# Mutational analysis of a minibinder against a BFD-like (2Fe-2S) protein

Target, the BFD-like (2Fe-2S) protein from Methanomethylovorans: MSKTSLFSSEKKDNDRTIIPLKIGSCNKGEKIFFTENVLCPLCNKTGQHVKSITVKHLIKQELMDRLGVEDYFLCMNPGCDAAYYSATGTVFEKSDITVPLWFKDDAEPKYACYCSEITEEQVIRAMIEQGMTDMATIKKLYDPGAKCQCHLKNPTGKCCTEVFTKAIDKGIILETTKKM

Starting minibinder, 69 residues: MSLRMQIRILQRVYILRKKSLRRVKRLLKEADGEDADMSRREIRVIKELIRETREEIRILKRELRREEQ

The predicted pose of the binder on its target:
Amino acid sequence: MSKTSLFSSEKKDNDRTIIPLKIGSCNKGEKIFFTENVLCPLCNKTGQHVKSITVKHLIKQELMDRLGVEDYFLCMNPGCDAAYYSATGTVFEKSDITVPLWFKDDAEPKYACYCSEITEEQVIRAMIEQGMTDMATIKKLYDPGAKCQCHLKNPTGKCCTEVFTKAIDKGIILETTKKM
Amino acid sequence: MSLRMQIRILQRVYILRKKSLRRVKRLLKEADGEDADMSRREIRVIKELIRETREEIRILKRELRREEQ
């Protein structure tokens, strides 16, 4: 989990540390270093690696023939139309994805948890109206008995805990600011 | 936003995160399977947030003292 100031932009700290991830590798056949630093073809910013199984689960069914047996990258730039792309040039845009991407400017709804379909607005409301400040409690409110399938349902293939907790923080800030 | 207001907000976040940590730890005691895994993950995230918030408060308080001199 990266350091985050609640009053500073949490963007602009794009992780460009994937250059040279495998410096200690002794295997000369490994070219992973160059593929892990793959720039978004639309906005030229470094994307986040995502396994193809996640991409397969989230792209529209009619686009499956474009999906290769390769790894993909997710464009995290809020203003960019790109969603997933590969080093070989395949690009899926936001409109090709079956869910909104929570970090894109035009996302509606903005999900905090894709598995339970809990939105940022719902998390904020649970905080403000019921004083709930932890993910476990809020998830029991909206989706008791839910099973985690983040590797398939979350656009990053990663657990929603950090995103969910930051949404709770937004609720706390809003409540505190309103009382002032 | 003034430094005083930022500190006040962070202090409230800090207090609420410590309460959340205690609550999720209690939930973990009764949890199994995926619920326990989720709670362990949340505890790790909350602990890191508490540490970062406390450090940010310390930094802002030092800056506030410098501005008031």

The site comprised target residues Thr133 to Lys139 and the largely helical stretch from Cys159 to Met180, with additional contacts at Ser5 to Phe7, Lys147 and Cys148. The binder engaged it through two helices. All structures and binding effects were predicted computationally, and none was measured experimentally.

Every mutation was in the binder, and residues numbered above 69 always belong to the target. Each variant was compared with the parent sequence, the best design at that point.

## p.Gln6His and p.Glu42Asp

Binder Gln6, in helix 1, rested against target Phe7. In helix 2, Glu42 hydrogen-bonded to the backbone of target Met135 and Ala136 and touched Asp134 and Thr161. The variant was predicted to bind far more weakly and was discarded.

His6 had no stable partner, Asp42 engaged only Thr161, and the binder shifted. Aspartate is one methylene shorter than glutamate and probably could not reach the backbone, although the two mutations were not tested separately.

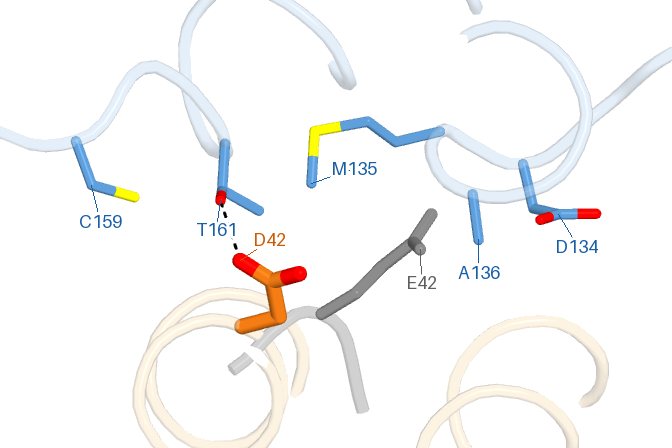
Binder p.Glu42Asp (old side chain gray, new orange) is shown with target Asp134, Met135, Ala136 and Thr161 (blue). In every panel, a dashed line is a polar contact in that particular model; some don't hold up in repeat predictions, and the text doesn't count them.

## p.Glu34Asp and p.Glu56Asp

Two helix 2 glutamates were shortened. Glu34 had touched target Lys147 and hydrogen-bonded to the Cys148 backbone, while Glu56 had hydrogen-bonded to target Ser5. Computed binding was essentially unchanged, and the parent sequence was retained.

Asp34 only grazed its former partners, and Asp56 made no lasting contact, suggesting that these outlying interactions contributed little.

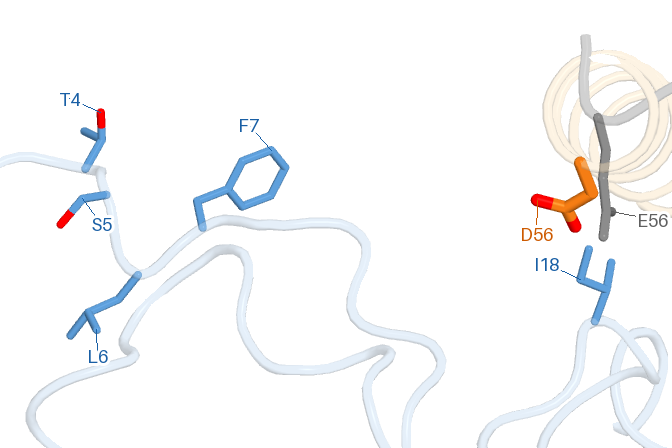
Binder p.Glu56Asp is shown with target Thr4, Ser5, Leu6 and Phe7.

## p.Ser20Gly

Ser20, in helix 1, hydrogen-bonded to target Thr133, including its backbone. Replacement with glycine was predicted to stabilize the complex, and this variant became the parent sequence.

Gly20 bonded to Thr133 through its own backbone, and binder Arg23 gained packing against Asp134, although some contacts with Thr176 and Lys147 lapsed. Glycine usually costs helix stability, but removing the side chain may have let the helix fit more closely against this target loop.

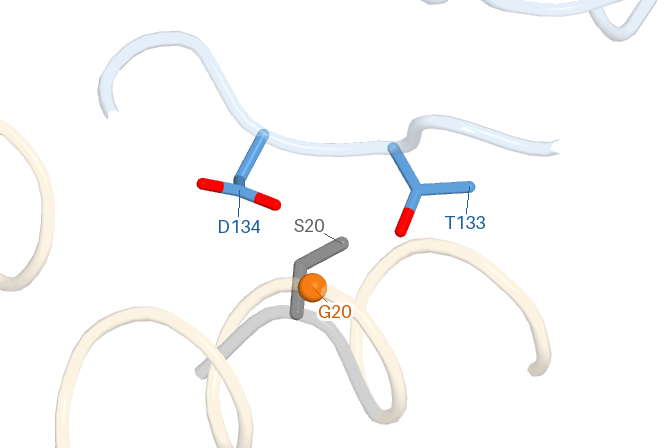
Binder p.Ser20Gly is shown with target Thr133 and Asp134.

## p.Met5Glu

Met5, early in helix 1, lay against target Met180. With glutamate there, the modelled interaction was about as strong as before, and the variant was not kept.

Glu5 still touched Met180, so this contact apparently did not require a hydrophobic side chain.

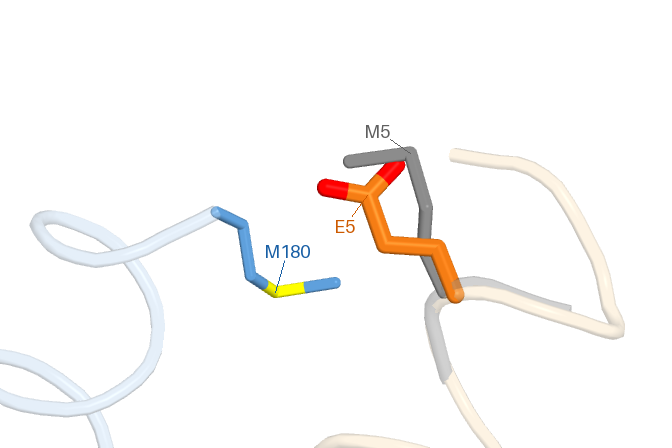
Binder p.Met5Glu is shown beside target Met180.

## p.Ser39Tyr and p.Glu48Lys

In helix 2, Ser39 only brushed target Ala136, and Glu48 had no consistent partner. The variant outperformed the parent sequence in silico, and both mutations were carried forward.

Tyr39 lay against Ala136 and hydrogen-bonded to Lys140, while Lys48 formed a salt bridge with Glu162. Binder Met38 lost contact with Met135. The aromatic ring plausibly spanned a gap that serine could not, and the charge reversal suited an acidic neighbour, but their separate contributions were unresolved.

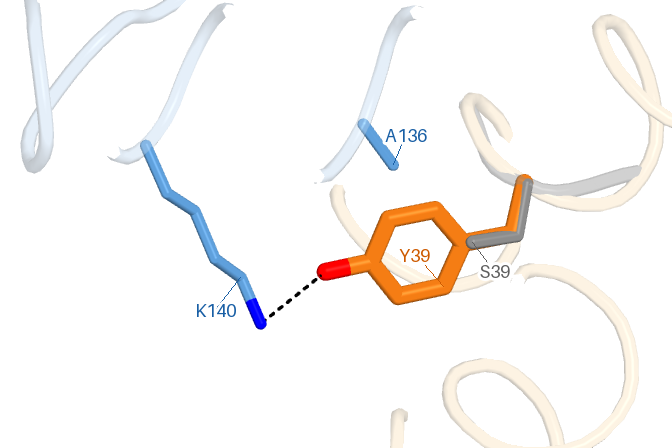
Binder p.Ser39Tyr is shown with target Ala136 and Lys140, with the old binder superposed on the new pose.

## p.Glu42Met and p.Leu49Arg

Glu42 held the backbone of target Met135 and Ala136 despite lying near the like-charged Asp134. Further along helix 2, Leu49 touched Thr165. Computed binding fell sharply, and neither mutation was kept.

Met42 contacted Met135, Ala136 and Thr161 without the backbone hydrogen bonds. Arg49 kept the Thr165 contact but brought positive charge close to Lys166, and binder Gly20 lost its bond to Thr133. Lost hydrogen bonds and new repulsion probably outweighed any relief from removing the charge near Asp134.

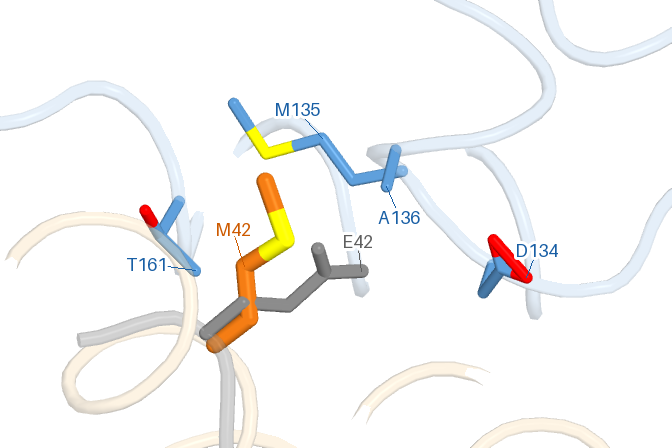
Binder p.Glu42Met is shown with target Asp134, Met135, Ala136 and Thr161.

## p.Met5Glu, p.Gln6Met and p.Ile46Lys

Met5 touched target Met180, whereas neither Gln6 nor the helix 2 residue Ile46 had a stable target contact in the parent sequence. The predicted effect was neutral, and the variant was set aside.

Glu5 stayed on Met180, and Met6 remained unengaged. Lys46 hydrogen-bonded to the Thr133 backbone and lay against Asp134, while binder Met38 reached Lys139. The contacts did not explain why these additions brought no net gain.

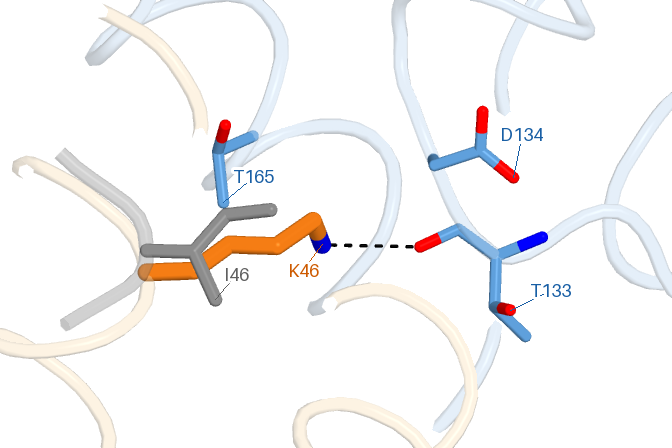
Binder p.Ile46Lys is shown with target Thr133, Asp134 and Thr165.

## p.Met5Glu, p.Arg17Ser and p.Ile46Lys

Arg17, in helix 1, formed a salt bridge with target Asp169, while Met5 touched Met180 and Ile46 lacked a partner. This variant was predicted to bind more tightly and became the parent sequence.

Ser17 hydrogen-bonded to Asp169, Glu5 retained Met180, and Lys46 again engaged Thr133 and Asp134. Binder Val13 gained contacts with Asp169 and Ile173, and Val45 with Thr165, although Leu16 left Thr133. The preceding variant differed only in carrying Met6 and Arg17, which suggested that the smaller Ser17 helped, perhaps by letting helix 1 settle closer. A cost from Met6 could not be excluded.

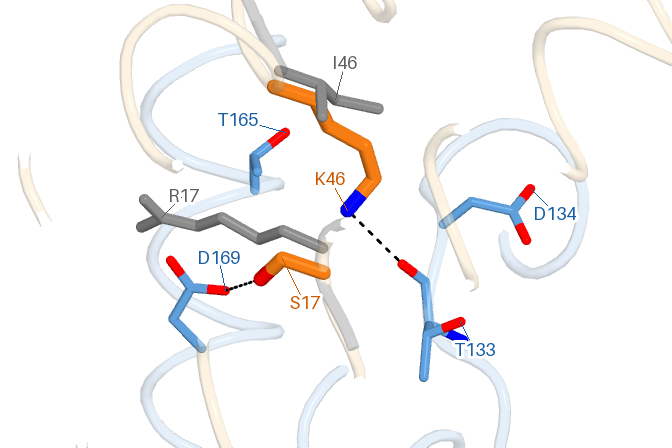
Binder p.Ile46Lys and p.Arg17Ser are shown with target Thr133, Asp134, Thr165 and Asp169.

## p.Glu5Met, p.Gly20Ser and p.Lys46Ile

Three positions reverted to their starting residues. Glu5 had touched target Met180, Gly20 and Lys46 had hydrogen-bonded to Thr133, and Lys46 had also contacted Asp134. Together the reversions were predicted to destabilize the complex, and they were dropped.

Met5 touched Thr177 and Met180, and Ser20 regained its bonds to Thr133, but Ile46 was disengaged. The binder shifted, and its Val13 lost Asp169 and Ile173. A poorer fit around Thr133 was a plausible cause.

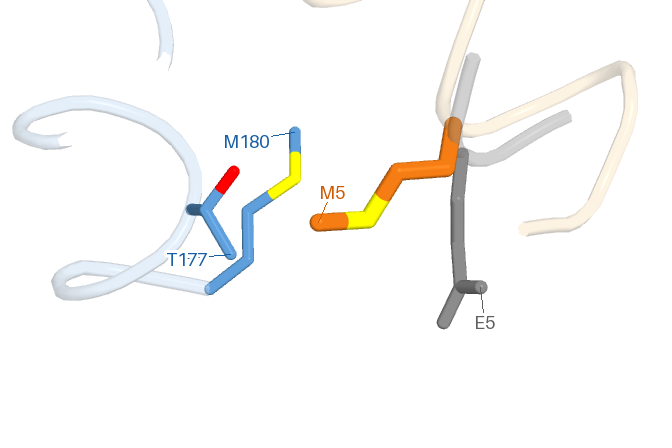
Binder p.Glu5Met is shown with target Thr177 and Met180.

## p.Glu5Met

Glu5, which lay against target Met180, was reverted alone. Computed binding hardly moved, and the parent sequence kept its glutamate.

Met5 and binder Arg8 both touched Met180. This result pointed to position 20, position 46 or both as the source of the triple reversion's loss.

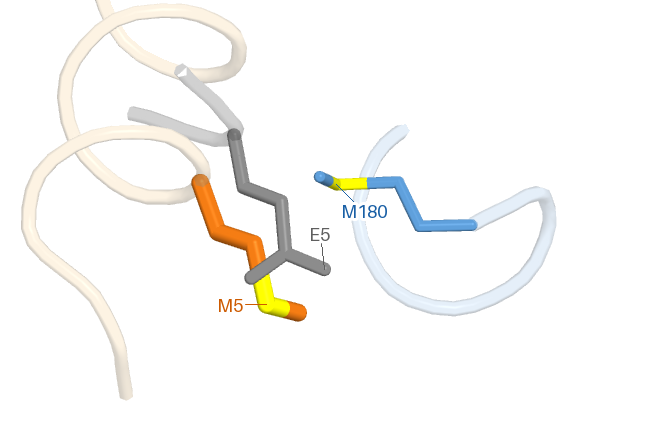
Binder p.Glu5Met is shown beside target Met180.

## p.Ser17Tyr, p.Glu42Leu and p.Val45Asn

Ser17 hydrogen-bonded to target Asp169, Glu42 bonded to the Met135 and Ala136 backbone, and Val45 sat against Thr161, Glu162 and Thr165. The variant greatly underperformed in silico and was rejected.

Its placement on the target was too uncertain for contacts to be assigned. Tyrosine might have crowded Asp169, a leucine side chain cannot accept hydrogen bonds, and asparagine might have packed less well than valine. Any of these could have contributed.

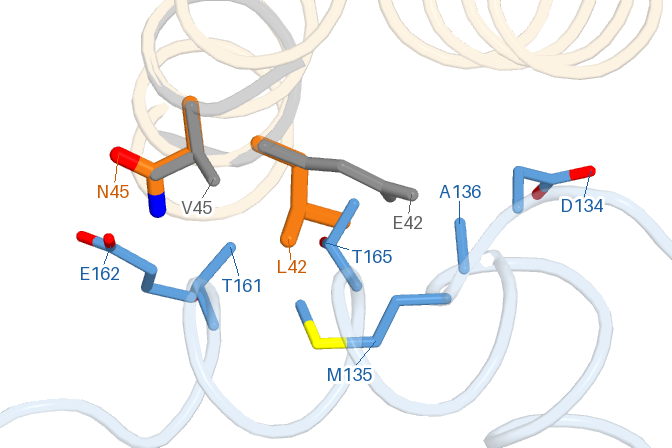
Binder p.Glu42Leu and p.Val45Asn, superposed on the earlier design's pose, are shown with target Met135, Ala136, Thr161, Glu162 and Thr165.

## p.Met1Phe and p.Leu27Met

Met1, in the binder's terminal loop, skimmed target Thr177, and Leu27 in helix 1 had marginal contact with Asp134, Ala136 and Lys140. The modelled interaction became neither appreciably stronger nor weaker, so the parent sequence stood.

Phe1 settled against Thr177 and Met27 against Ala136 and Lys140, while binder Arg12 lost Ile172. The added packing was apparently minor or offset by that loss.

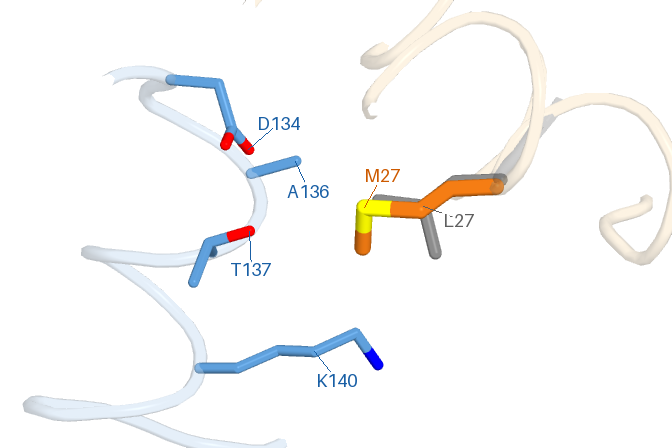
Binder p.Leu27Met is shown with target Asp134, Ala136, Thr137 and Lys140.

## p.Met1His, p.Arg41Gln and p.Val45Thr

Met1 grazed target Thr177. In helix 2, Arg41 touched Cys159, and Val45 contacted Thr161, Glu162 and Thr165. The variant was predicted to bind about as well as the parent sequence and was not adopted.

His1 remained marginal, Gln41 touched Thr161, and Thr45 kept Thr161 and Glu162. Threonine shares the branched shape of valine, which probably preserved enough of the packing.

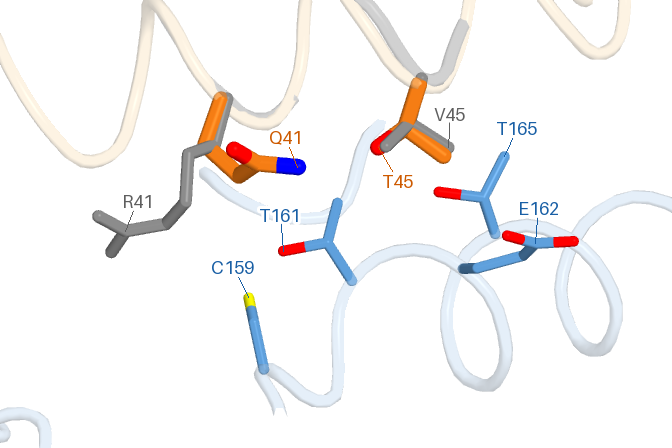
Binder p.Val45Thr and p.Arg41Gln are shown with target Cys159, Thr161, Glu162 and Thr165.

## p.Glu5Leu and p.Arg23Leu

In helix 1, Glu5 touched target Met180, while Arg23 lay against Asp134, formed a salt bridge with it and hydrogen-bonded to Thr137. The two leucines left computed binding at a similar level and were not retained.

Leu5 contacted Met180, and Leu23 still covered Asp134. Binder Arg12 left Ile172 and formed a salt bridge with Glu175, near the like-charged Lys179. The polar contacts of Arg23 may have been dispensable, or compensated elsewhere.

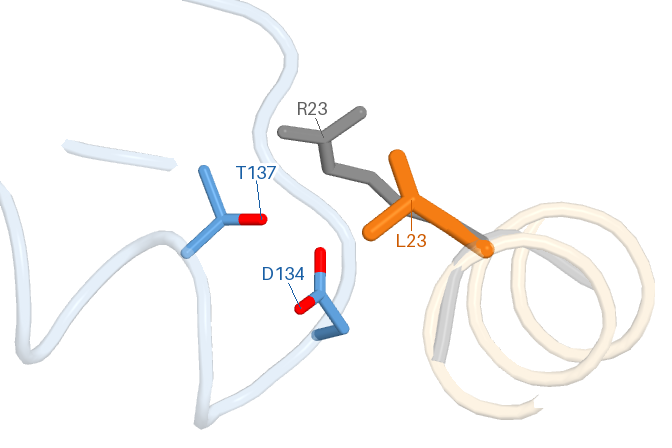
Binder p.Arg23Leu is shown with target Asp134 and Thr137.

## p.Lys48Asn

Lys48, in helix 2, formed a salt bridge with target Glu162. The asparagine variant performed comparably in silico, and the parent sequence was unchanged.

Asn48 had no persistent target contact, so the salt bridge seemed to add little. The earlier gain from p.Ser39Tyr and p.Glu48Lys may therefore have come from Tyr39 or from removing a negative charge near Glu162.

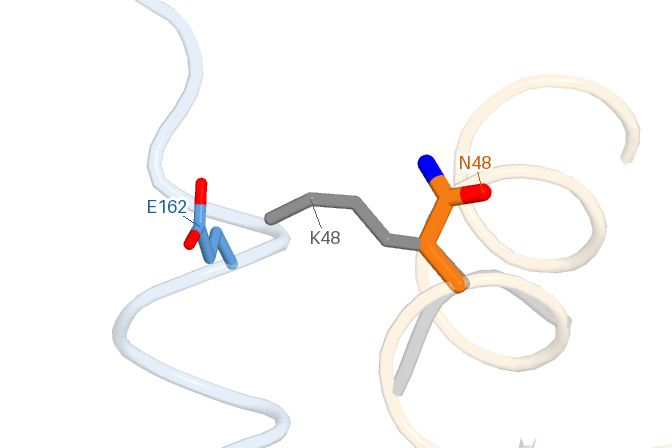
Binder p.Lys48Asn is shown beside target Glu162.

## Final design and target preferences

Best design overall: MSLREQIRILQRVYILSKKGLRRVKRLLKEADGEDADMYRREIRVKKKLIRETREEIRILKRELRREEQ

This design carried p.Met5Glu, p.Arg17Ser, p.Ser20Gly, p.Ser39Tyr, p.Ile46Lys and p.Glu48Lys. It far outperformed the starting minibinder in silico, and its interface was predicted with confidence.

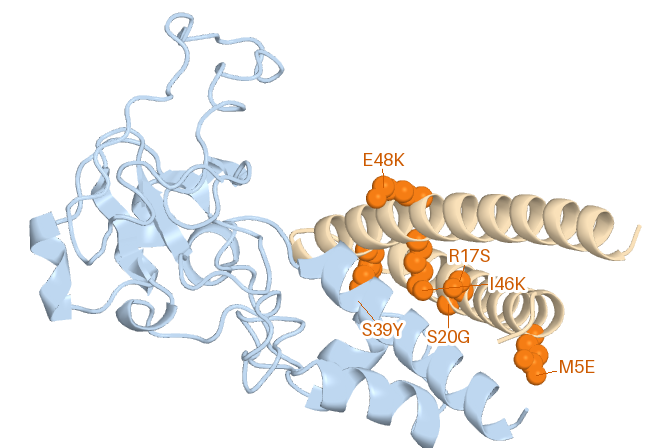
The final complex is shown with the target pale blue, the binder pale orange and side chains that differ from the start as orange spheres.

The predictions favored a close, hydrogen-bonded fit around target Thr133 to Ala136. Binder Glu42 appeared central, since every variant replacing it fared far worse, although each also carried other mutations. Glycine was preferred to serine at binder position 20, while a small polar Ser17, an aromatic Tyr39 and a long, basic Lys46 were supported only in combination with other changes. Hydrophobic Ile9, Val13 and Leu16 covered the target helix around Ile172 and Ile173 but were never varied. Position 45 accommodated compact, branched valine or threonine.

Binder positions 1, 5, 23, 27, 34, 41, 48 and 56 tolerated substitution, and extra contacts did not reliably raise computed binding. The predictions argued against shorter or nonpolar side chains at position 42 and, less certainly, against bulk at 17, asparagine at 45 and a positive charge at 49 beside target Lys166.